# Side-chain recognition between an antibody Fv and profilin-3

An asparagine stands out from the last helix of *Dictyostelium discoideum* profilin-3, its polar amide surrounded by small alanine and glycine residues. That helix and the first helix of the protein form most of the site for a designed antibody Fv, altered here one substitution at a time. Every structure described, and every gain, loss or tie in binding, is computed rather than measured.

Target sequence: MTWQAYIDTNLIGSGFISAQILSSADGSSWANSNGFSVSATEAQHILSCFKDSNKASAMGITINNVKNFVLKADDKSIYAKKDAGGVVLVKTNQTILVAVYNSNLQPGAAANACEALGDYLREQGF

Starting design: VH: QVQLVQSGAEVKKPGASVKVSCKGSGYTFTSYGIHWVRQAPGQRLEWIGEISPRIDEAYYNQKFKGRVTLTVDISASTAYMELSSLRSEDTAVYYCARELYKPFLPSRLDVWGQGTLVTVSS VL: DVVMTQSPLSLPVTPGEPASISCRSSQSVLIVPGYNKLNWYLQKPGQSPQLLIYGASNRASGVPDRFSGSGSGTDFTLKISRVEAEDVGVYYCMQNRQNPYTFGQGTKVEIK

Predicted complex (target, then binder):
Amino acid sequence: MTWQAYIDTNLIGSGFISAQILSSADGSSWANSNGFSVSATEAQHILSCFKDSNKASAMGITINNVKNFVLKADDKSIYAKKDAGGVVLVKTNQTILVAVYNSNLQPGAAANACEALGDYLREQGF
Amino acid sequence: QVQLVQSGAEVKKPGASVKVSCKGSGYTFTSYGIHWVRQAPGQRLEWIGEISPRIDEAYYNQKFKGRVTLTVDISASTAYMELSSLRSEDTAVYYCARELYKPFLPSRLDVWGQGTLVTVSS
Amino acid sequence: DVVMTQSPLSLPVTPGEPASISCRSSQSVLIVPGYNKLNWYLQKPGQSPQLLIYGASNRASGVPDRFSGSGSGTDFTLKISRVEAEDVGVYYCMQNRQNPYTFGQGTKVEIK
């Protein structure tokens, strides 16, 4: 299974509109959906939020210049919302999943779908 | 053994409210959405709404907005549906179902409760 | 709302023979190529619905291989290769592509 297949088959297939897999070490991109990529500044902020989840709650999560309000954050997961859409961030040992949803996927369903992939990657040693 | 077990049948008068419970067991309750679906006698199944135990948020079919409230008690692994201002046309069997998420597969309502008959009669 | 339309609504069958049920949606239920949010349920007399097929063509756990699903976008088919007596009941298609989730009218399968 390639990293691109996790994007295309799992995350996009679950109803996310955009997704990216980042290295948890340095925020570099391992795969992304067509036309979607977080900026270097945004990737570094995401990394810092997983090191200190209070930062996520205080500053929010910005994806392509759109700020999302944090619903829940800890060292492995950050759920954020903007209007009827939002972003789910899930950190594994080697990756950070970045999954963007719109009104066609509810925040709880989005969180459940992305967390299921995170659990799978952890089981695979990533 | 994954199970959803619902509370028993209820008989109500028009204008009353009913609260149906749905207890999950055999799985991690917070990992799956709980959906509510009803079936009036001889009619097709009708989706009422969903609630996420993970973030404690509910989403409703607009047809029922204002009359239905979905809640969860995570410590009891139980979801609740309360329907108010009951009418005779609300007579139906009410089901809960969980939505399963697995990598590489579309999500689906895989396990259903046994159903709760709610009868509304004057 | 996405309207789901089944045909036929009544399907008397002889045991051992094939059966086929059609489901059409008023809007596409495809998310991405190969990923249709289309499900099939069987409701046996007096029972709650049980999942047979999800994602148009995936058999749920424990479902015999005589059940198969096909189609994409707006047109879907459930096939039973050899109907058995235990297969009687009402079959529903359902879309979970968007809220509200919606069901077809049902197809009553019974032994003749």

Residues are numbered sequentially along each chain, not by an antibody scheme, and those labelled heavy or light belong to the binder.

In the starting model, heavy S52, R54, I55 and Y59 of CDR-H2 gather around the start of the target's last helix and the nearby target Y79. Heavy R54 forms a hydrogen bond with the asparagine, target N112. CDR-H3 spans both helices through heavy Y101, P103 and F104, while light I31, V32 and Y35 of CDR-L1 lie against the first helix.

## Trial 1. Heavy Y101R

Relative to the starting design, heavy Y101R is predicted to make the Fv a far poorer binder. The tyrosine rests on target A109, N112 and A113, whereas the arginine variant cannot be placed on the target with confidence. A flexible, charged side chain is probably a poor substitute for a ring on this uncharged patch. The starting design is retained.

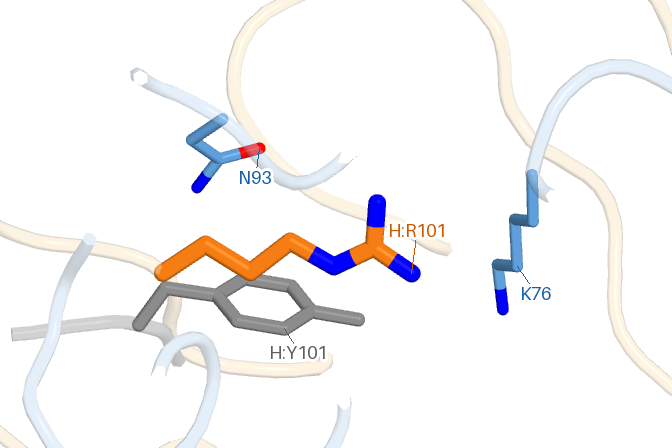
Heavy Y101R near target K76 and N93, with the old binder laid onto the new pose, the old side chain gray, the new one orange and the target's residues blue. Here and below, any dashes link polar atoms that lie close in one sampled model; the discussion ignores those that don't recur across predictions.

## Trial 2. Heavy Y101A

In the heavy Y101A variant, the modelled hold on the target is far weaker. Alanine removes the ring that covers target A109, N112 and A113, and again no reliable pose emerges. Since no charge is introduced, the loss of the large side chain seems damaging in itself. The tyrosine stays.

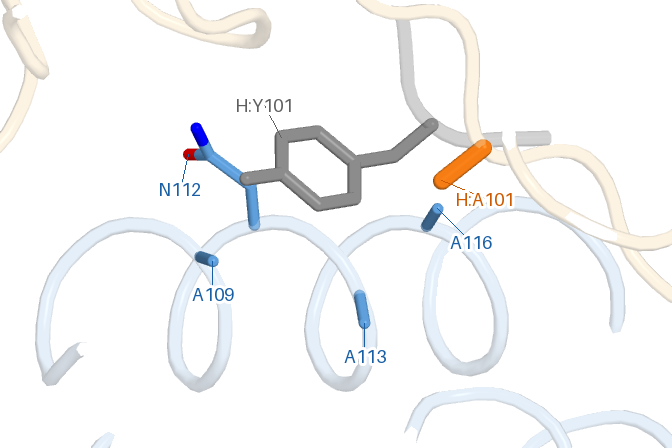
Heavy Y101A with target A109, N112, A113 and A116.

## Trial 3. Heavy F104W

Taken on its own, heavy F104W appears neutral for predicted binding. The CDR-H3 phenylalanine touches target M1, Y6, T9, N10 and Y120. Tryptophan trades target Y120 for A5 and adds a backbone hydrogen bond to target N10, while several contacts around CDR-H2 shift. The gains and losses may cancel, and phenylalanine is kept.

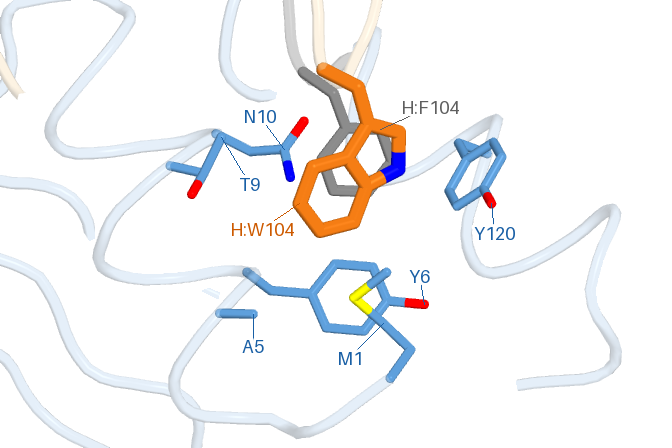
Heavy F104W with target M1, A5, Y6, T9, N10 and Y120.

## Trial 4. Light Y35I

Compared with the best design so far, light Y35I gives a slightly better predicted binder. The CDR-L1 tyrosine lies against target T9 and G13, which the shorter isoleucine only grazes, so the contacts do not explain the small gain. The substitution is carried forward.

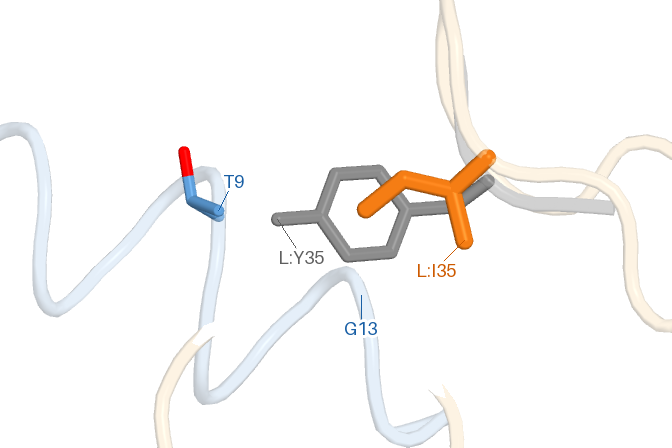
Light Y35I with target T9 and G13.

## Trial 5. Light N99Q

With light N99Q, the computed hold on the target is essentially unchanged. The CDR-L3 asparagine scarcely reaches target Q106, whereas glutamine, one methylene longer, rests against it and forms a hydrogen bond. Contact with target G13 meanwhile passes from light I31 to light I35. The new bond may merely replace those that both amides would make with water, and the substitution is not kept.

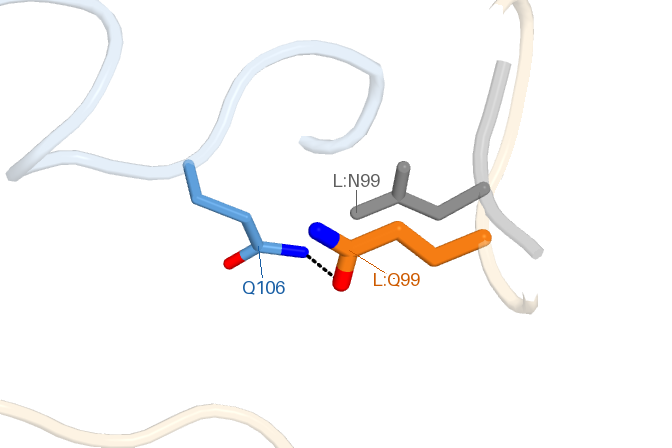
Light N99Q with target Q106.

## Trial 6. Light K37Y

By itself, light K37Y appears to favor binding in the model. The CDR-L1 lysine has no consistent contact with the target, but tyrosine forms a hydrogen bond to the backbone of target G13. Glycine leaves the main chain accessible near the end of this helix, and a rigid ring plausibly holds the hydroxyl within reach of it. The best design so far now carries light Y35I/K37Y.

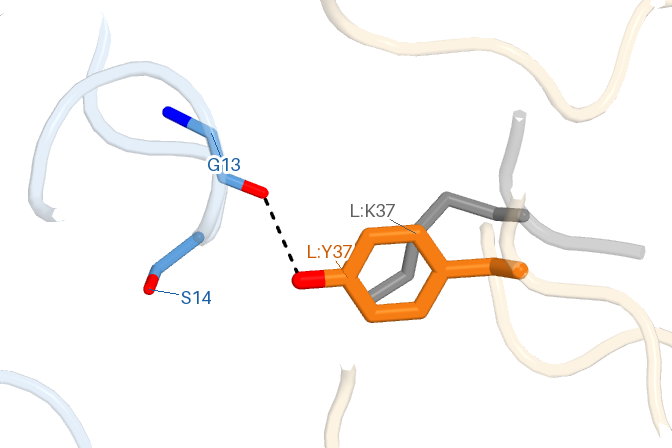
Light K37Y with target G13 and S14.

## Trial 7. Light I35Y

Against the best design so far, light I35Y is predicted to make a better binder. Isoleucine only brushes target G13, while the restored tyrosine lies against both T9 and G13 of the target.

This reverses the slight preference seen in trial 4. The two comparisons differ in sequence only at light position 37, which suggests that the tyrosine there changes what its neighbor can contribute, perhaps by steadying the loop. The reversion is kept, leaving light K37Y as the only difference from the start.

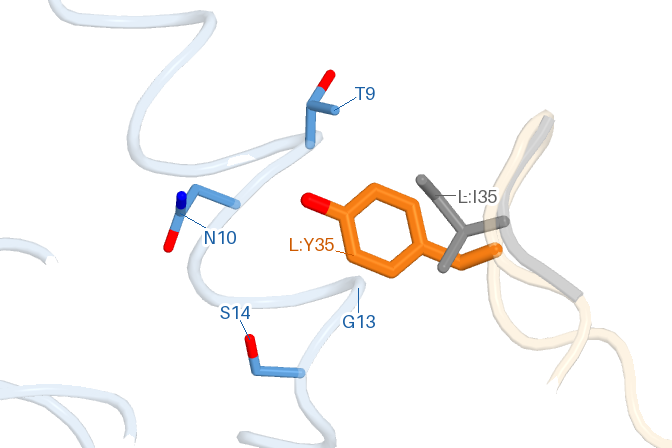
Light I35Y with target T9, N10, G13 and S14.

## Trial 8. Heavy Y101N

In the heavy Y101N variant, the predicted grip on the target is much weaker. Where tyrosine covers target A109, N112 and A113, asparagine makes only glancing contact with target N112, A113 and A116. Heavy S52 also loses target G108.

A salt bridge from heavy R54 to target E115 and a backbone hydrogen bond from heavy F104 to target N10 appear, but do not compensate. A small amide probably leaves too much of the helix uncovered, and tyrosine is retained.

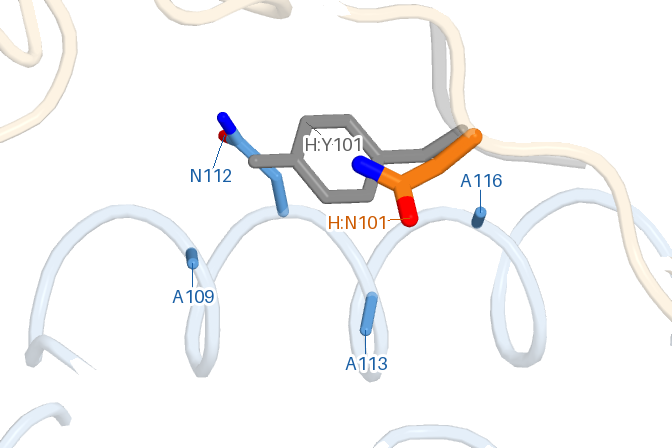
Heavy Y101N with target A109, N112, A113 and A116.

## Trial 9. Heavy Y101R

Made now in the design carrying light K37Y, heavy Y101R appears to disfavor modelled binding. This time arginine settles on the same residues as tyrosine, target A109, N112 and A113, and heavy E50, R54 and I55 gain contacts nearby. Reaching the patch seems insufficient, perhaps because arginine must give up both flexibility and some of the water around its charge. The substitution is dropped.

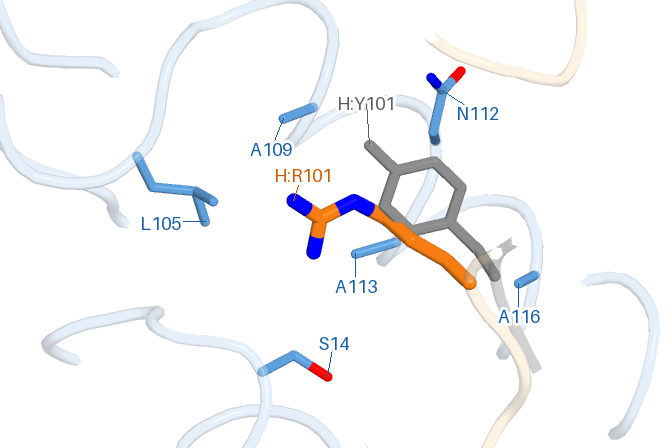
Heavy Y101R with target S14, L105, A109, N112, A113 and A116.

## Trial 10. Light Y35S

Relative to the best design so far, light Y35S yields a poorer predicted binder. Serine forms a hydrogen bond to the backbone of target G13 but gives up the ring's packing against target T9 and G13. In this background the broad contact seems worth more than the polar one, and tyrosine stays.

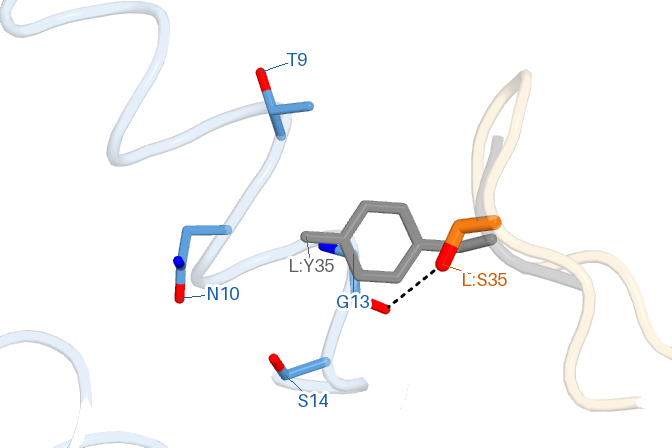
Light Y35S with target T9, N10, G13 and S14.

## Trial 11. Heavy G33Q

In the heavy G33Q variant, the expected hold on the target is about the same. The CDR-H1 glycine hardly meets target N112, whereas glutamine forms a hydrogen bond with it and lies against target G108 and A109. Heavy R54 gains a salt bridge to target E115 and heavy F104 a backbone hydrogen bond to target N10, while heavy S52 loses target G108. The cost of ordering and desolvating a glutamine may offset the additions. Glycine is retained.

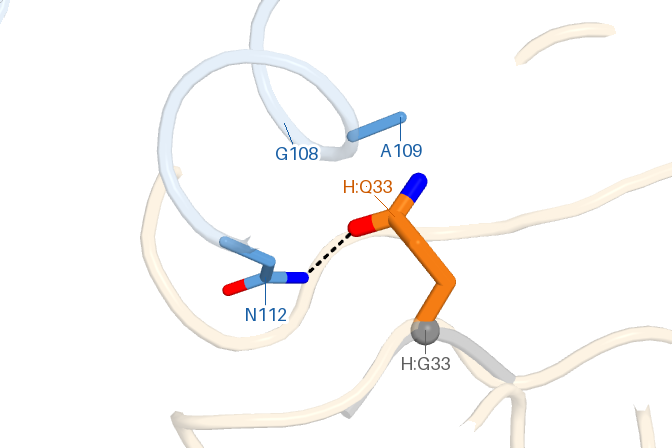
Heavy G33Q with target G108, A109 and N112.

## Trial 12. Light Y35L

Considered alone, light Y35L appears to weaken predicted binding. Leucine keeps the contact with target G13 but loses target T9. New contacts from heavy F104 to target N10 and from light I31 to target G15 do not make up the difference. With light Y37 present, this position seems to need the reach of the ring as well as nonpolar surface, so tyrosine remains.

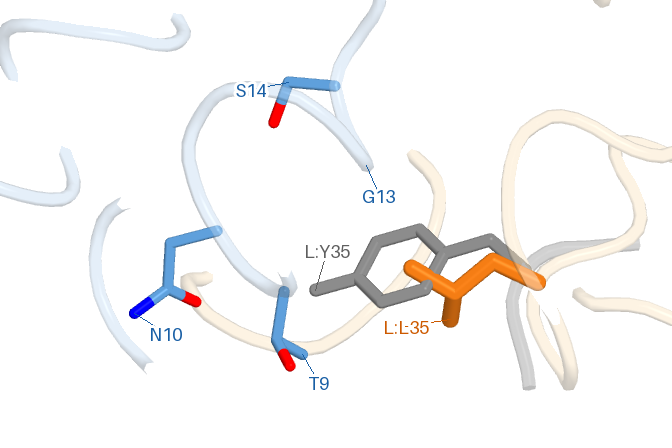
Light Y35L with target T9, N10, G13 and S14.

## Trial 13. Light V32S

Compared with the best design so far, light V32S makes a poorer binder in the model. The CDR-L1 valine fits against target I12 and G13, while serine only skims I12. Light Y35 also loses target T9, although heavy R54 and light I31 gain contacts. Valine's branched hydrocarbon probably suits the target's isoleucine and may help seat the rest of the loop. It is kept.

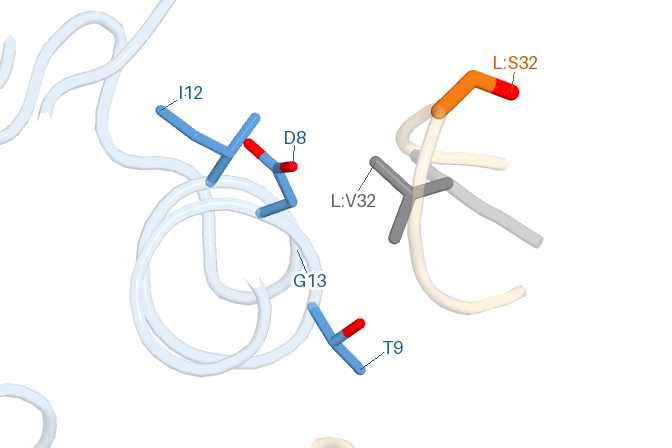
Light V32S with target D8, T9, I12 and G13.

## Trial 14. Heavy Y32H

With heavy Y32H, the computed hold on the target is stronger. Both tyrosine and histidine make only marginal contact with target N112 from this CDR-H1 position, and the one addition is packing between heavy R54 and target A111. The effect may be indirect, as the contacts offer no clear explanation. The substitution joins light K37Y in the best design so far.

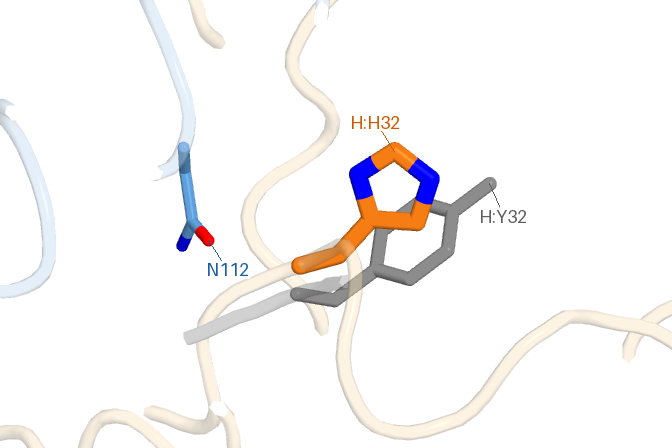
Heavy Y32H with target N112.

## Trial 15. Heavy Y101I

Taken on its own, heavy Y101I appears to disfavor predicted binding. Isoleucine retains target N112 and A113 but loses A109, and heavy R54 parts from target A111. New hydrogen bonds, from the heavy S31 backbone to target N112 and from light Y35 to the backbone of target T9, do not recover the loss. A branched aliphatic group probably covers this shallow surface less well than a flat ring, and tyrosine stays.

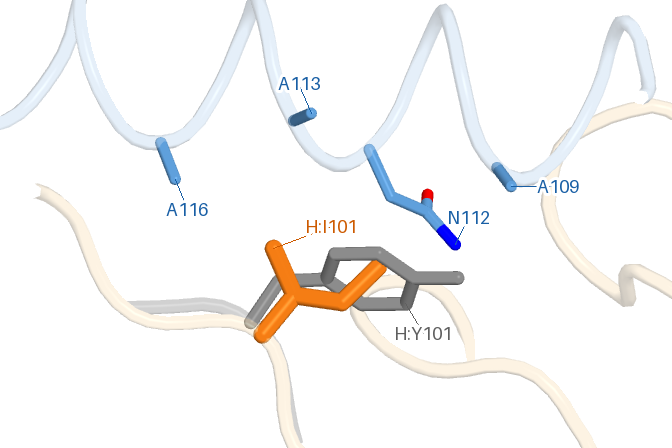
Heavy Y101I with target A109, N112, A113 and A116.

## The resulting design

The best design overall combines heavy Y32H with light K37Y and is predicted to bind far better than the start. Its interface is modelled with confidence and includes a salt bridge between heavy E57 and target K81 that cannot be assigned to either substitution.

Final design: VH: QVQLVQSGAEVKKPGASVKVSCKGSGYTFTSHGIHWVRQAPGQRLEWIGEISPRIDEAYYNQKFKGRVTLTVDISASTAYMELSSLRSEDTAVYYCARELYKPFLPSRLDVWGQGTLVTVSS VL: DVVMTQSPLSLPVTPGEPASISCRSSQSVLIVPGYNYLNWYLQKPGQSPQLLIYGASNRASGVPDRFSGSGSGTDFTLKISRVEAEDVGVYYCMQNRQNPYTFGQGTKVEIK

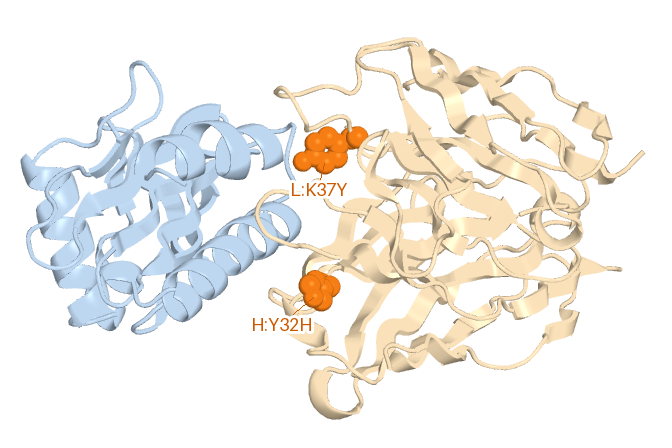
The whole final complex, with the target pale blue, the binder pale orange and the side chains introduced by heavy Y32H and light K37Y as orange spheres.

## What profilin-3 wants from a binder

The predictions most clearly favor tyrosine at heavy 101, covering target A109, N112 and A113. The small, polar, charged and aliphatic replacements tried there all fare worse. Nearby, histidine is preferred to tyrosine at heavy 32, and heavy 104 accepts either phenylalanine or tryptophan against the first helix. CDR-H2 supplies further contacts, including the hydrogen bond from heavy R54 to target N112, though its side-chain preferences are untested.

Around target G13, the predictions favor a nonpolar valine at light 32, a tyrosine at light 37 to reach the target backbone and, once that is present, another tyrosine at light 35. They argue against trading this packing for small polar side chains, and they show no clear reward for the extra hydrogen bonds made by glutamine at heavy 33 or light 99.